# Designing a nanobody against a DUF2190 family protein

The site on this DUF2190 family protein from Pseudomonadota mixes acidic, basic and small nonpolar side chains across strands and loops. A binder has to cover that surface while repaying the polar groups it takes out of water.

Target sequence: MKNFVQHGATVTVTAPEDVLSGDGVLVGSLFGVSASDATAGAEVEVVTQGVFDITKSTSAFTQGQKVYWAAASKNVTGTASGNILIGVAVAAAASGDATARVRLNGSF

Starting nanobody: QLQLVESGGGLVQAGGSMRLSCAASGSVSDALMGWHRQAPGKQRELVAAIRGKNTQYDDSVKGRFTISRDNTKNTVYLQMNSLKVEDTAVYYCARHDIGFKRESYWGQGTQVTVSS

Computed backbone of the complex, before any changes:
């Protein structure tokens, strides 16, 4: 395996800002959930596949709905315009819920 | 085991101000912390949340309420200004784990009553 570097489920990025484990991290078009704490400029592993609870906007989601990362708000939203598709809600989330359960699509 | 204790609730006139506190028995710096409220006959709703430096607010409270955190005291605050009668509710502090864990921890609640 001369050209294999690593499994694509977890990749190393330069943290664009201070991050805590469990934060959503967007670098260019690459989105993942941070596996550890890191200061801005340090290397951090992000997990690009899997099911995670992620901070949600105040809107409601239905099961199977496409969800997008809003980089300015650092949460997931159902609004596509200006945001990056990251996956789908695997369960409904009420407008009053603080998190949504999201399966990351792993594609960008 | 994590404990969350709300304080600072009570009776206040409409237009007034009140500050709620939530003392945690453990660290709040690595969590999504929230204030939720439940008015009589209504579902519990998210009022404000804080994670790291990021805050989010329900539209009904934007510009009037401010969530903040003191990591050295393991305490989360909700500053409530320009209070309205419709803000009357039991206010709950919550910790929501995100990412790799799926747990939420709730305080017992503190009553806020806004009189006209």
């Amino acid at each position: 395996m001369k050209n294999f570097v690593q499994h694509g489920a977890t990749v190393t990025v330069t943290a664009p800002e201070d991050v805590l484990s469990g934060d959503g991290v967007l670098v260019g078009s690459l989105f993942g959930v941070s596996a550890s704490d890191a200061t801005a400029g340090a290397e951090v592993e992000v997990v690009t596949q899997g099911v995670f609870d992620i901070t949600k906007s105040t809107s409601a989601f239905t099961q199977g709905q496409k969800v997008y990362w809003a980089a300015a708000s650092k949460n997931v939203t159902g609004t596509a315009s200006g945001n990056i598709l990251i996956g789908v809600a695997v369960a409904a989330a009420a407008s009053g819920d603080a998190t949504a359960r999201v399966r990351l699509n792993g594609s960008f | 085991q994590l404990q969350l204790v709300e304080s600072g609730g009570g009776l206040v006139q409409a237009g007034g101000s009140m500050r709620l506190s939530c003392a945690a028995s453990g660290s709040v710096s690595d969590a999504l912390m929230g204030w939720h409220r439940q008015a009589p006959g209504k579902q519990r709703e998210l009022v404000a949340a804080i994670r790291g430096k990021n805050t989010q607010y329900d539209d009904s409270v934007k510009g009037r309420f401010t969530i903040s955190r003191d990591n050295t005291k393991n305490t989360v605050y909700l500053q409530m200004n320009s209070l309205k009668v419709e803000d009357t509710a039991v206010y709950y502090c919550a910790r929501h784990d995100i990412g790799f864990k799926r747990e939420s921890y709730w305080g017992q609640g503190t009553q806020v009553t806004v009189s006209s």

All structures and outcomes here come from computed predictions, and no affinity has been measured. Residues are numbered sequentially along each chain, not by an antibody scheme. Mutations are always in the binder, and each design is built on and compared with the best so far, the incumbent.

1. The first design combines L32F, N54S, Q56H and D58A. Binder L32 rests on target T55 and A98, N54 meets target K74, Q56 hydrogen-bonds to target N75 and the K56 backbone, and D58 grazes target T58. When binding is modelled, the result is a loss relative to the starting design. No reliable pose emerges, so the blame cannot be assigned.

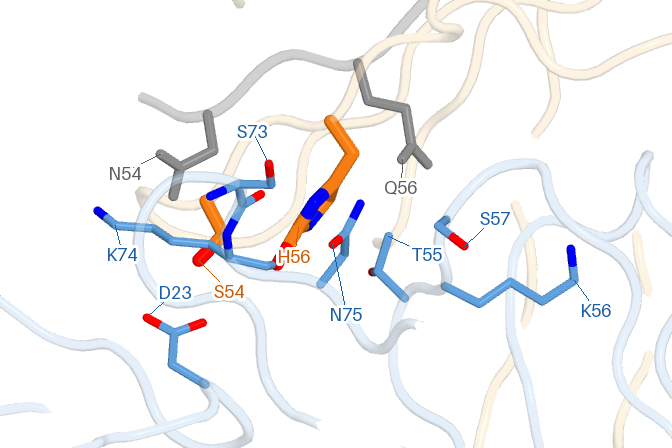
Q56H and N54S near target K56, K74 and N75, with old side chains gray, new ones orange and target residues blue. Dashes in these pictures mark polar contacts in a single prediction; the description keeps to bonds found in a majority of the models.

2. K101H changes a CDR3 lysine that only brushes target D53. Introduce it and you get essentially no shift in predicted binding, so the incumbent stays. Histidine finds no lasting partner, and the lysine probably had little to lose.

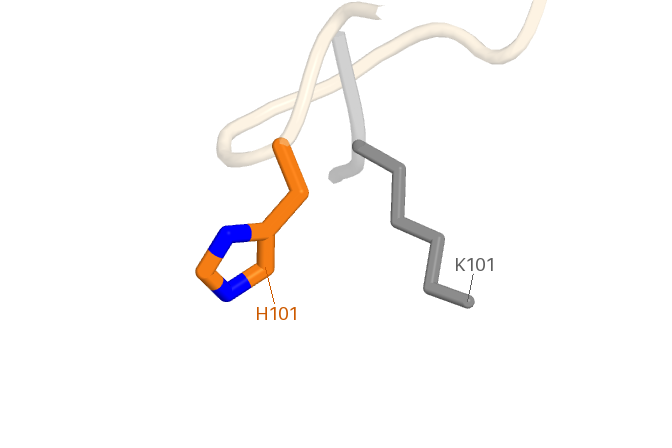
K101H, with the old binder laid onto the new pose and no target residue close enough to draw.

3. Next come R51L, Y57V, G99L and R102E. In CDR2, R51 lies against target L20, hydrogen-bonds to the S21 backbone and forms a salt bridge with D23, while binder Y57 skims target T58. In CDR3, G99 pairs backbones with target D53, and R102 touches target D53 and R101. The set appears highly detrimental to predicted binding, and no dependable pose remains. Leucine cannot replace arginine's polar bonds, which is one plausible cause among several.

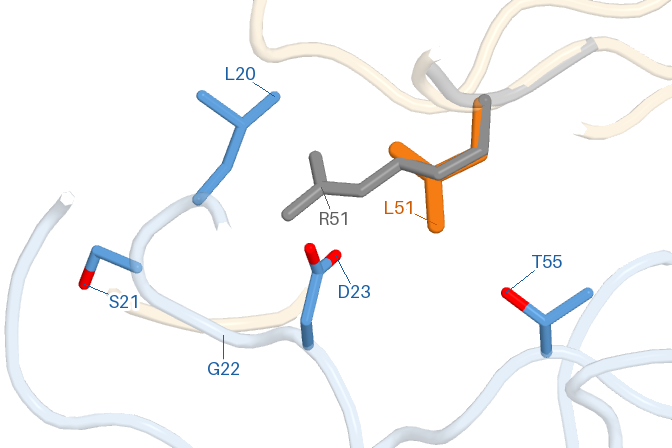
R51L, laid onto the earlier pose, near target L20, S21 and D23.

4. N54R replaces the CDR2 asparagine that leans on target K74. Engineered into the incumbent, it greatly tightens predicted binding and is carried forward. The arginine forms salt bridges with target E17 and D23 and hydrogen-bonds to the G24 backbone. Its reach and charge seem to suit this acidic patch well enough to offset the nearby positive charge of target K74. The pose also shifts: binder K53 pairs with target D18, while binder Q56 loses its bond to the target K56 backbone.

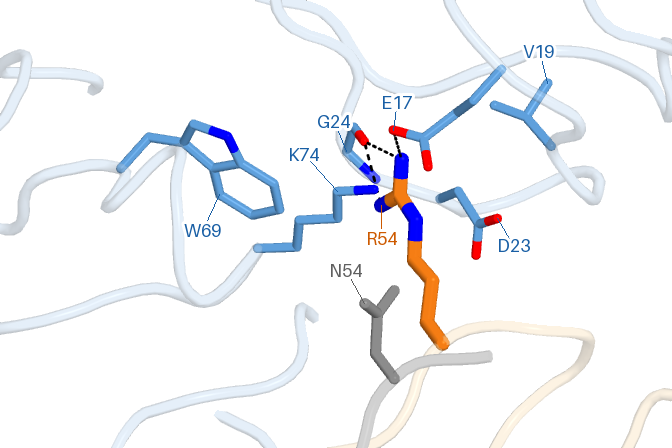
N54R among target E17, D23, G24 and K74.

5. H96W enlarges a CDR3 residue that sits against target A98. Binding is computed for this variant, and the result is a large loss. The model cannot place the binder reliably. The bigger ring may be hard to accommodate with the rest of the binder as it stands.

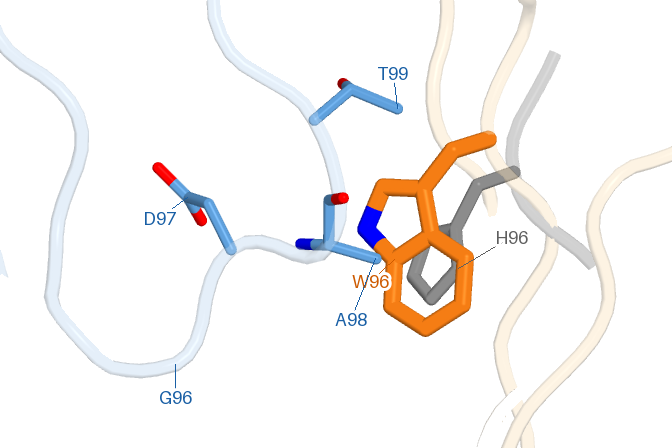
H96W beside target G96, D97, A98 and T99.

6. K101R alters a lysine that now has no stable contact with the target. Make this swap and you get about the same predicted binding, leaving the incumbent in place. Arginine keeps the charge and also goes unpartnered, which probably explains the tie.

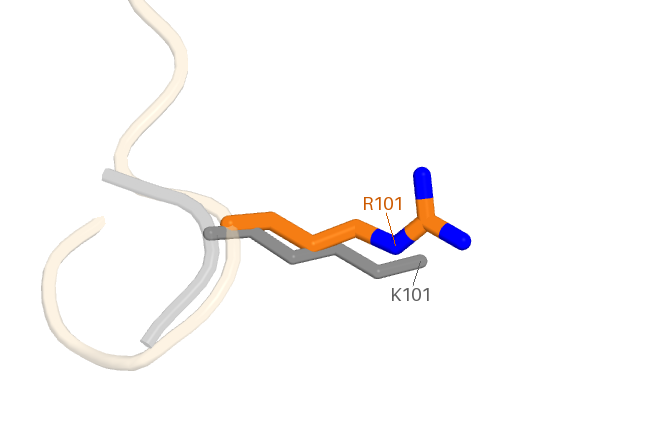
K101R, with no target residue near enough to show.

7. L32Y puts an aromatic ring in CDR1, where leucine touches target T55. It appears strongly detrimental to modelled binding. Yet tyrosine keeps that contact, reaches target A98 and hydrogen-bonds to its backbone. Binder Q56 meanwhile trades contacts with target K74 and N75 for a bond to the target K56 backbone. The contacts do not readily explain so large a loss.

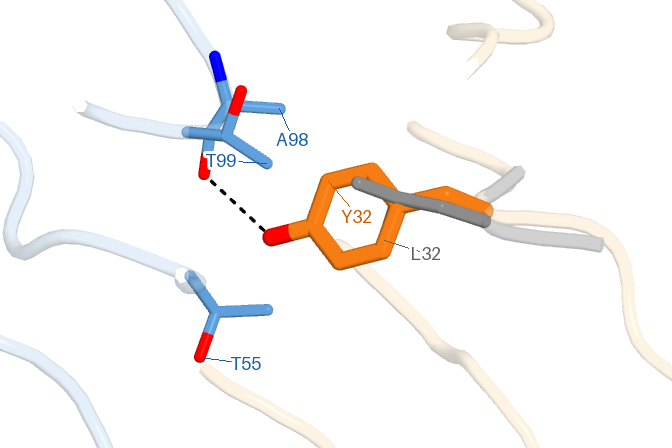
L32Y next to target T55, A98 and T99.

8. K101R and E103W change CDR3 residues that both lack a steady partner. Built into the incumbent, they sharply loosen predicted binding and leave the pose uncertain. Since K101R alone is neutral, suspicion falls on the tryptophan in this setting, or on the combination.

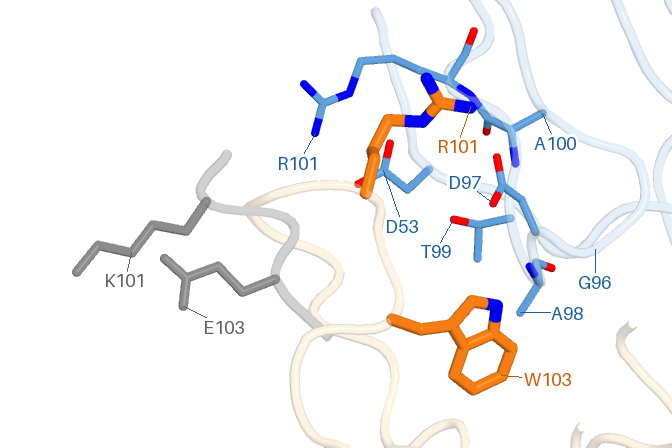
K101R and E103W, laid onto the earlier pose, near target D53, G96, A98 and R101.

9. This design carries R51P, G52A, D58N and R102K. Binder R51 bridges to target D23, G52 grazes target L20, D58 hydrogen-bonds to target T58, and R102 bonds to the target T99 backbone. The prediction for binding is a large loss, with no trustworthy pose. Proline and alanine could distort CDR2 as well as removing the salt bridge, but no mutation is isolated.

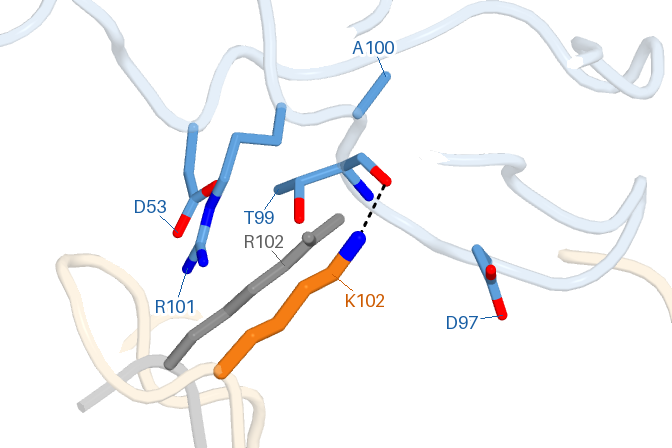
R102K near target D53, T99 and R101.

10. D30R, R51Y, K53G and R54N arrive together. Binder D30 touches target L20 and lies near D37, while the three basic CDR2 residues engage target E17, D18 and D23. Introduce the set and you get a steep decline in predicted binding. No convincing pose forms, plausibly because those target acids lose their partners all at once.

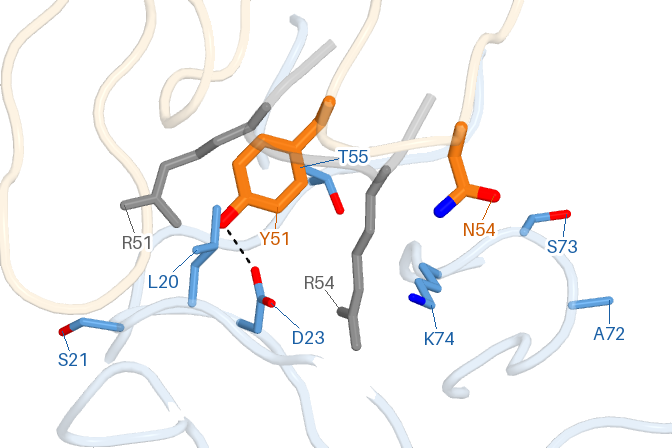
R54N and R51Y near target L20, S21, D23 and K74.

11. The mutations here are D30K, Q56V, G99S and F100A. Binder D30 faces the like charge of target D37, and Q56 contacts target T55, N75 and the K74 backbone. The binder's G99 backbone bonds to target D53 and R101, and its F100 now only skims target R101. The set appears beneficial to predicted binding and becomes the incumbent. K30 forms a salt bridge with target D37, V56 rests on target N75, S99 makes only glancing contact, and the A100 backbone bonds to target R101. Turning repulsion into attraction at position 30 is an appealing explanation, though the credit belongs to the group.

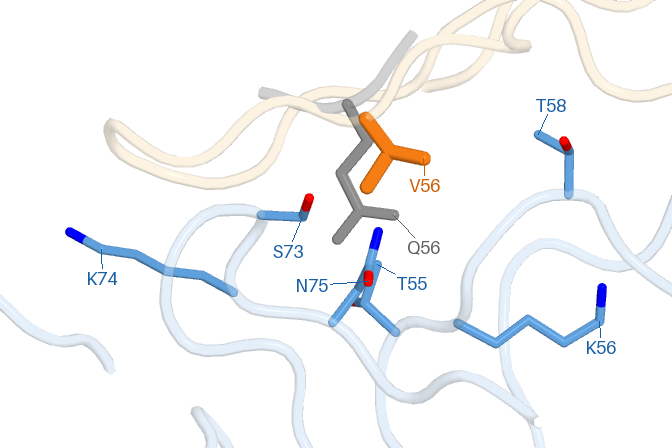
Q56V beside target T55, K74 and N75.

12. H96W is now paired with E103W. The histidine lies on target A98, and the glutamate has no persistent contact. Engineered into the incumbent, the pair tightens predicted binding and is kept. W96 covers target D97 and A98, while W103 meets target A98 and hydrogen-bonds to the target G96 backbone. Binder K101 also gains a salt bridge with target D53. Each tryptophan appears in an earlier losing design, so they may need each other, the mutations of design 11, or both.

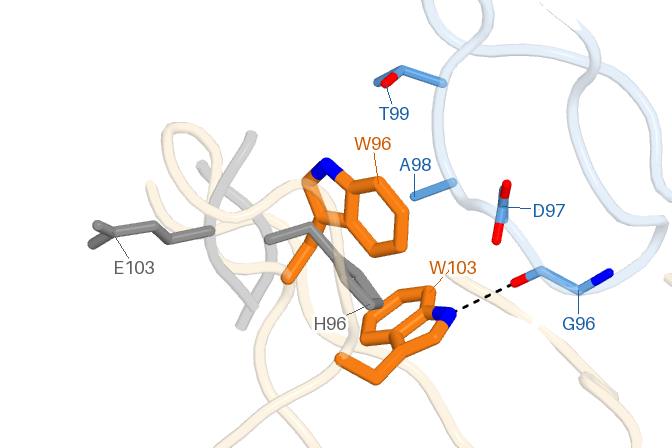
H96W and E103W alongside target G96, D97, A98 and T99.

13. K30D, R54N, V56Q and W96H restore starting residues. In the incumbent, K30 pairs with target D37, R54 with target E17 and D23, V56 touches target S57 and N75, and W96 covers target D97 and A98. Modelling this variant's binding gives a large loss and no secure pose. That fits the removal of salt bridges and packing, though their shares cannot be separated.

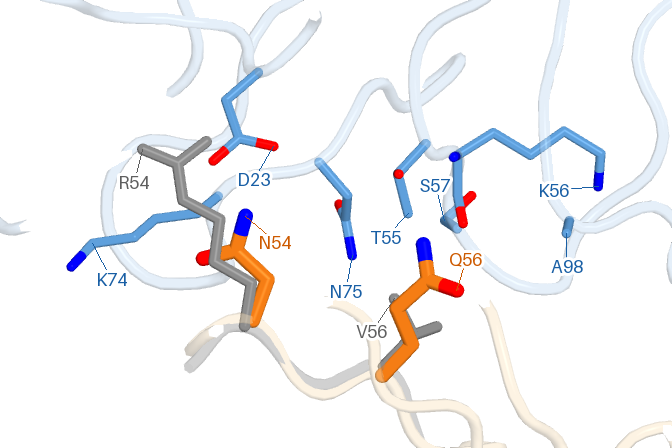
R54N and V56Q, laid onto the earlier pose, near target D23, S57, K74 and N75.

14. R54Y replaces the arginine that engages target E17, D23 and G24. Introduce it and you get a decline in predicted binding. Tyrosine settles instead against target T55, K74 and N75 and bonds to the K56 backbone, while binder K53 loses target D18. Neutral contacts apparently do not make up for the lost charge pairing.

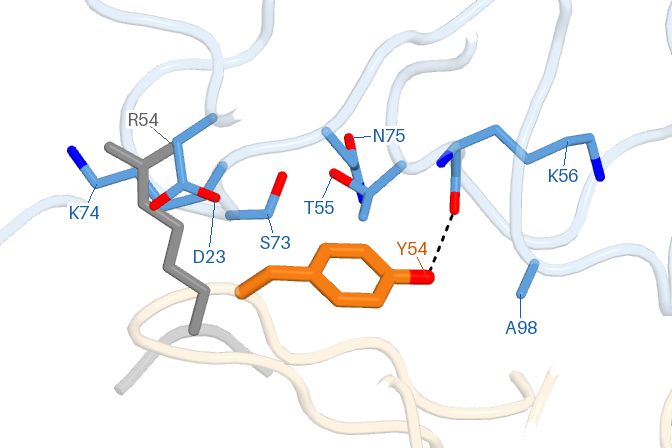
R54Y among target D23, T55, K56, K74 and N75.

15. W103I removes the ring that meets target A98 and bonds to the target G96 backbone. It appears severely detrimental to predicted binding. Isoleucine holds no steady contact, and the bridge from binder K101 to target D53 disappears. The shorter side chain probably fails because it has neither tryptophan's reach nor its hydrogen-bond donor.

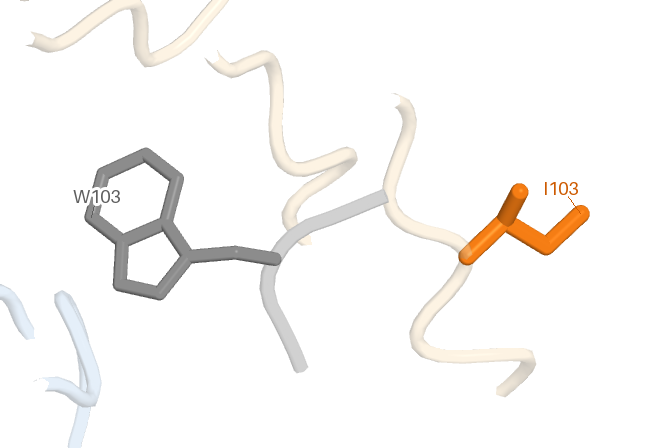
W103I, with the old binder laid onto the new pose and no target residue within drawing distance.

16. K53L changes the CDR2 lysine that lies against target D18 and forms a salt bridge with it. Placed in the incumbent, it roughly preserves predicted binding and is not adopted. Leucine still touches target D18, although that salt bridge goes, as does the one from binder R54 to target D23. Packing may be enough at position 53.

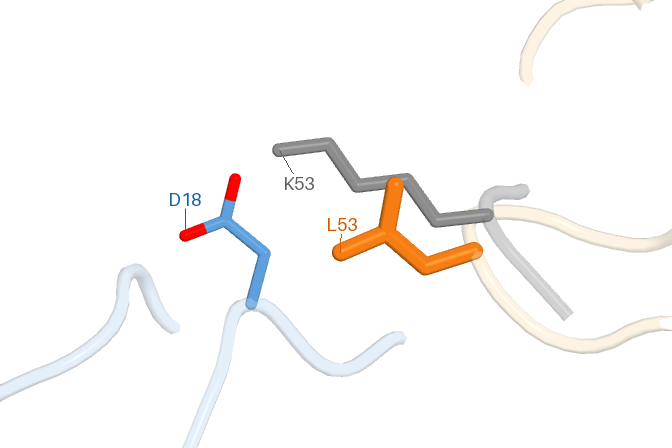
K53L beside target D18.

The best design overall is design 12, which carries D30K, N54R, Q56V, H96W, G99S, F100A and E103W. Its interface is modelled with confidence, and its predicted binding is far better than that of the start.

Final sequence: QLQLVESGGGLVQAGGSMRLSCAASGSVSKALMGWHRQAPGKQRELVAAIRGKRTVYDDSVKGRFTISRDNTKNTVYLQMNSLKVEDTAVYYCARWDISAKRWSYWGQGTQVTVSS

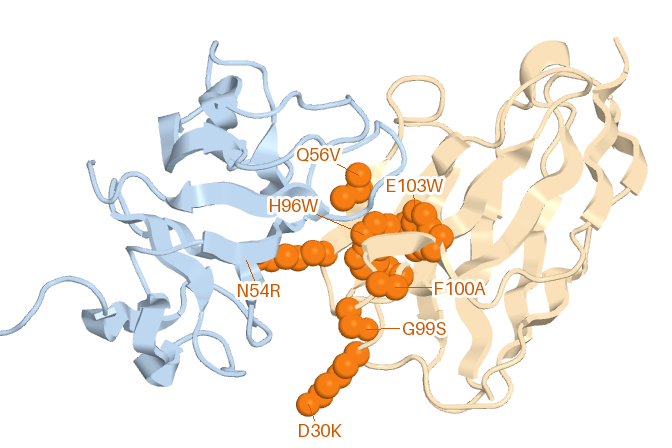
The final complex, with the target pale blue, the binder pale orange and side chains that differ from the start as orange spheres.

Against this target, the predictions favor long, positive side chains facing the acids. The clearest case is arginine at binder position 54, which reaches target E17 and D23 and outperforms asparagine and tyrosine. Binder R51 against target D23 and binder K30 against target D37 fit the theme, although both are only changed in groups. The charge at binder position 53 seems dispensable.

At the target's G96 to A98 loop, the predictions favor tryptophans at binder positions 96 and 103, together and alongside the mutations of design 11, with the most direct evidence for W103. Binder V56 against target S57 and N75, and binder D58 against target T58, add further contact. The predictions argue against tyrosine in place of binder L32, isoleucine at 103, stripping CDR2 of its arginines, and assuming that a bulky residue suited to one background will suit another.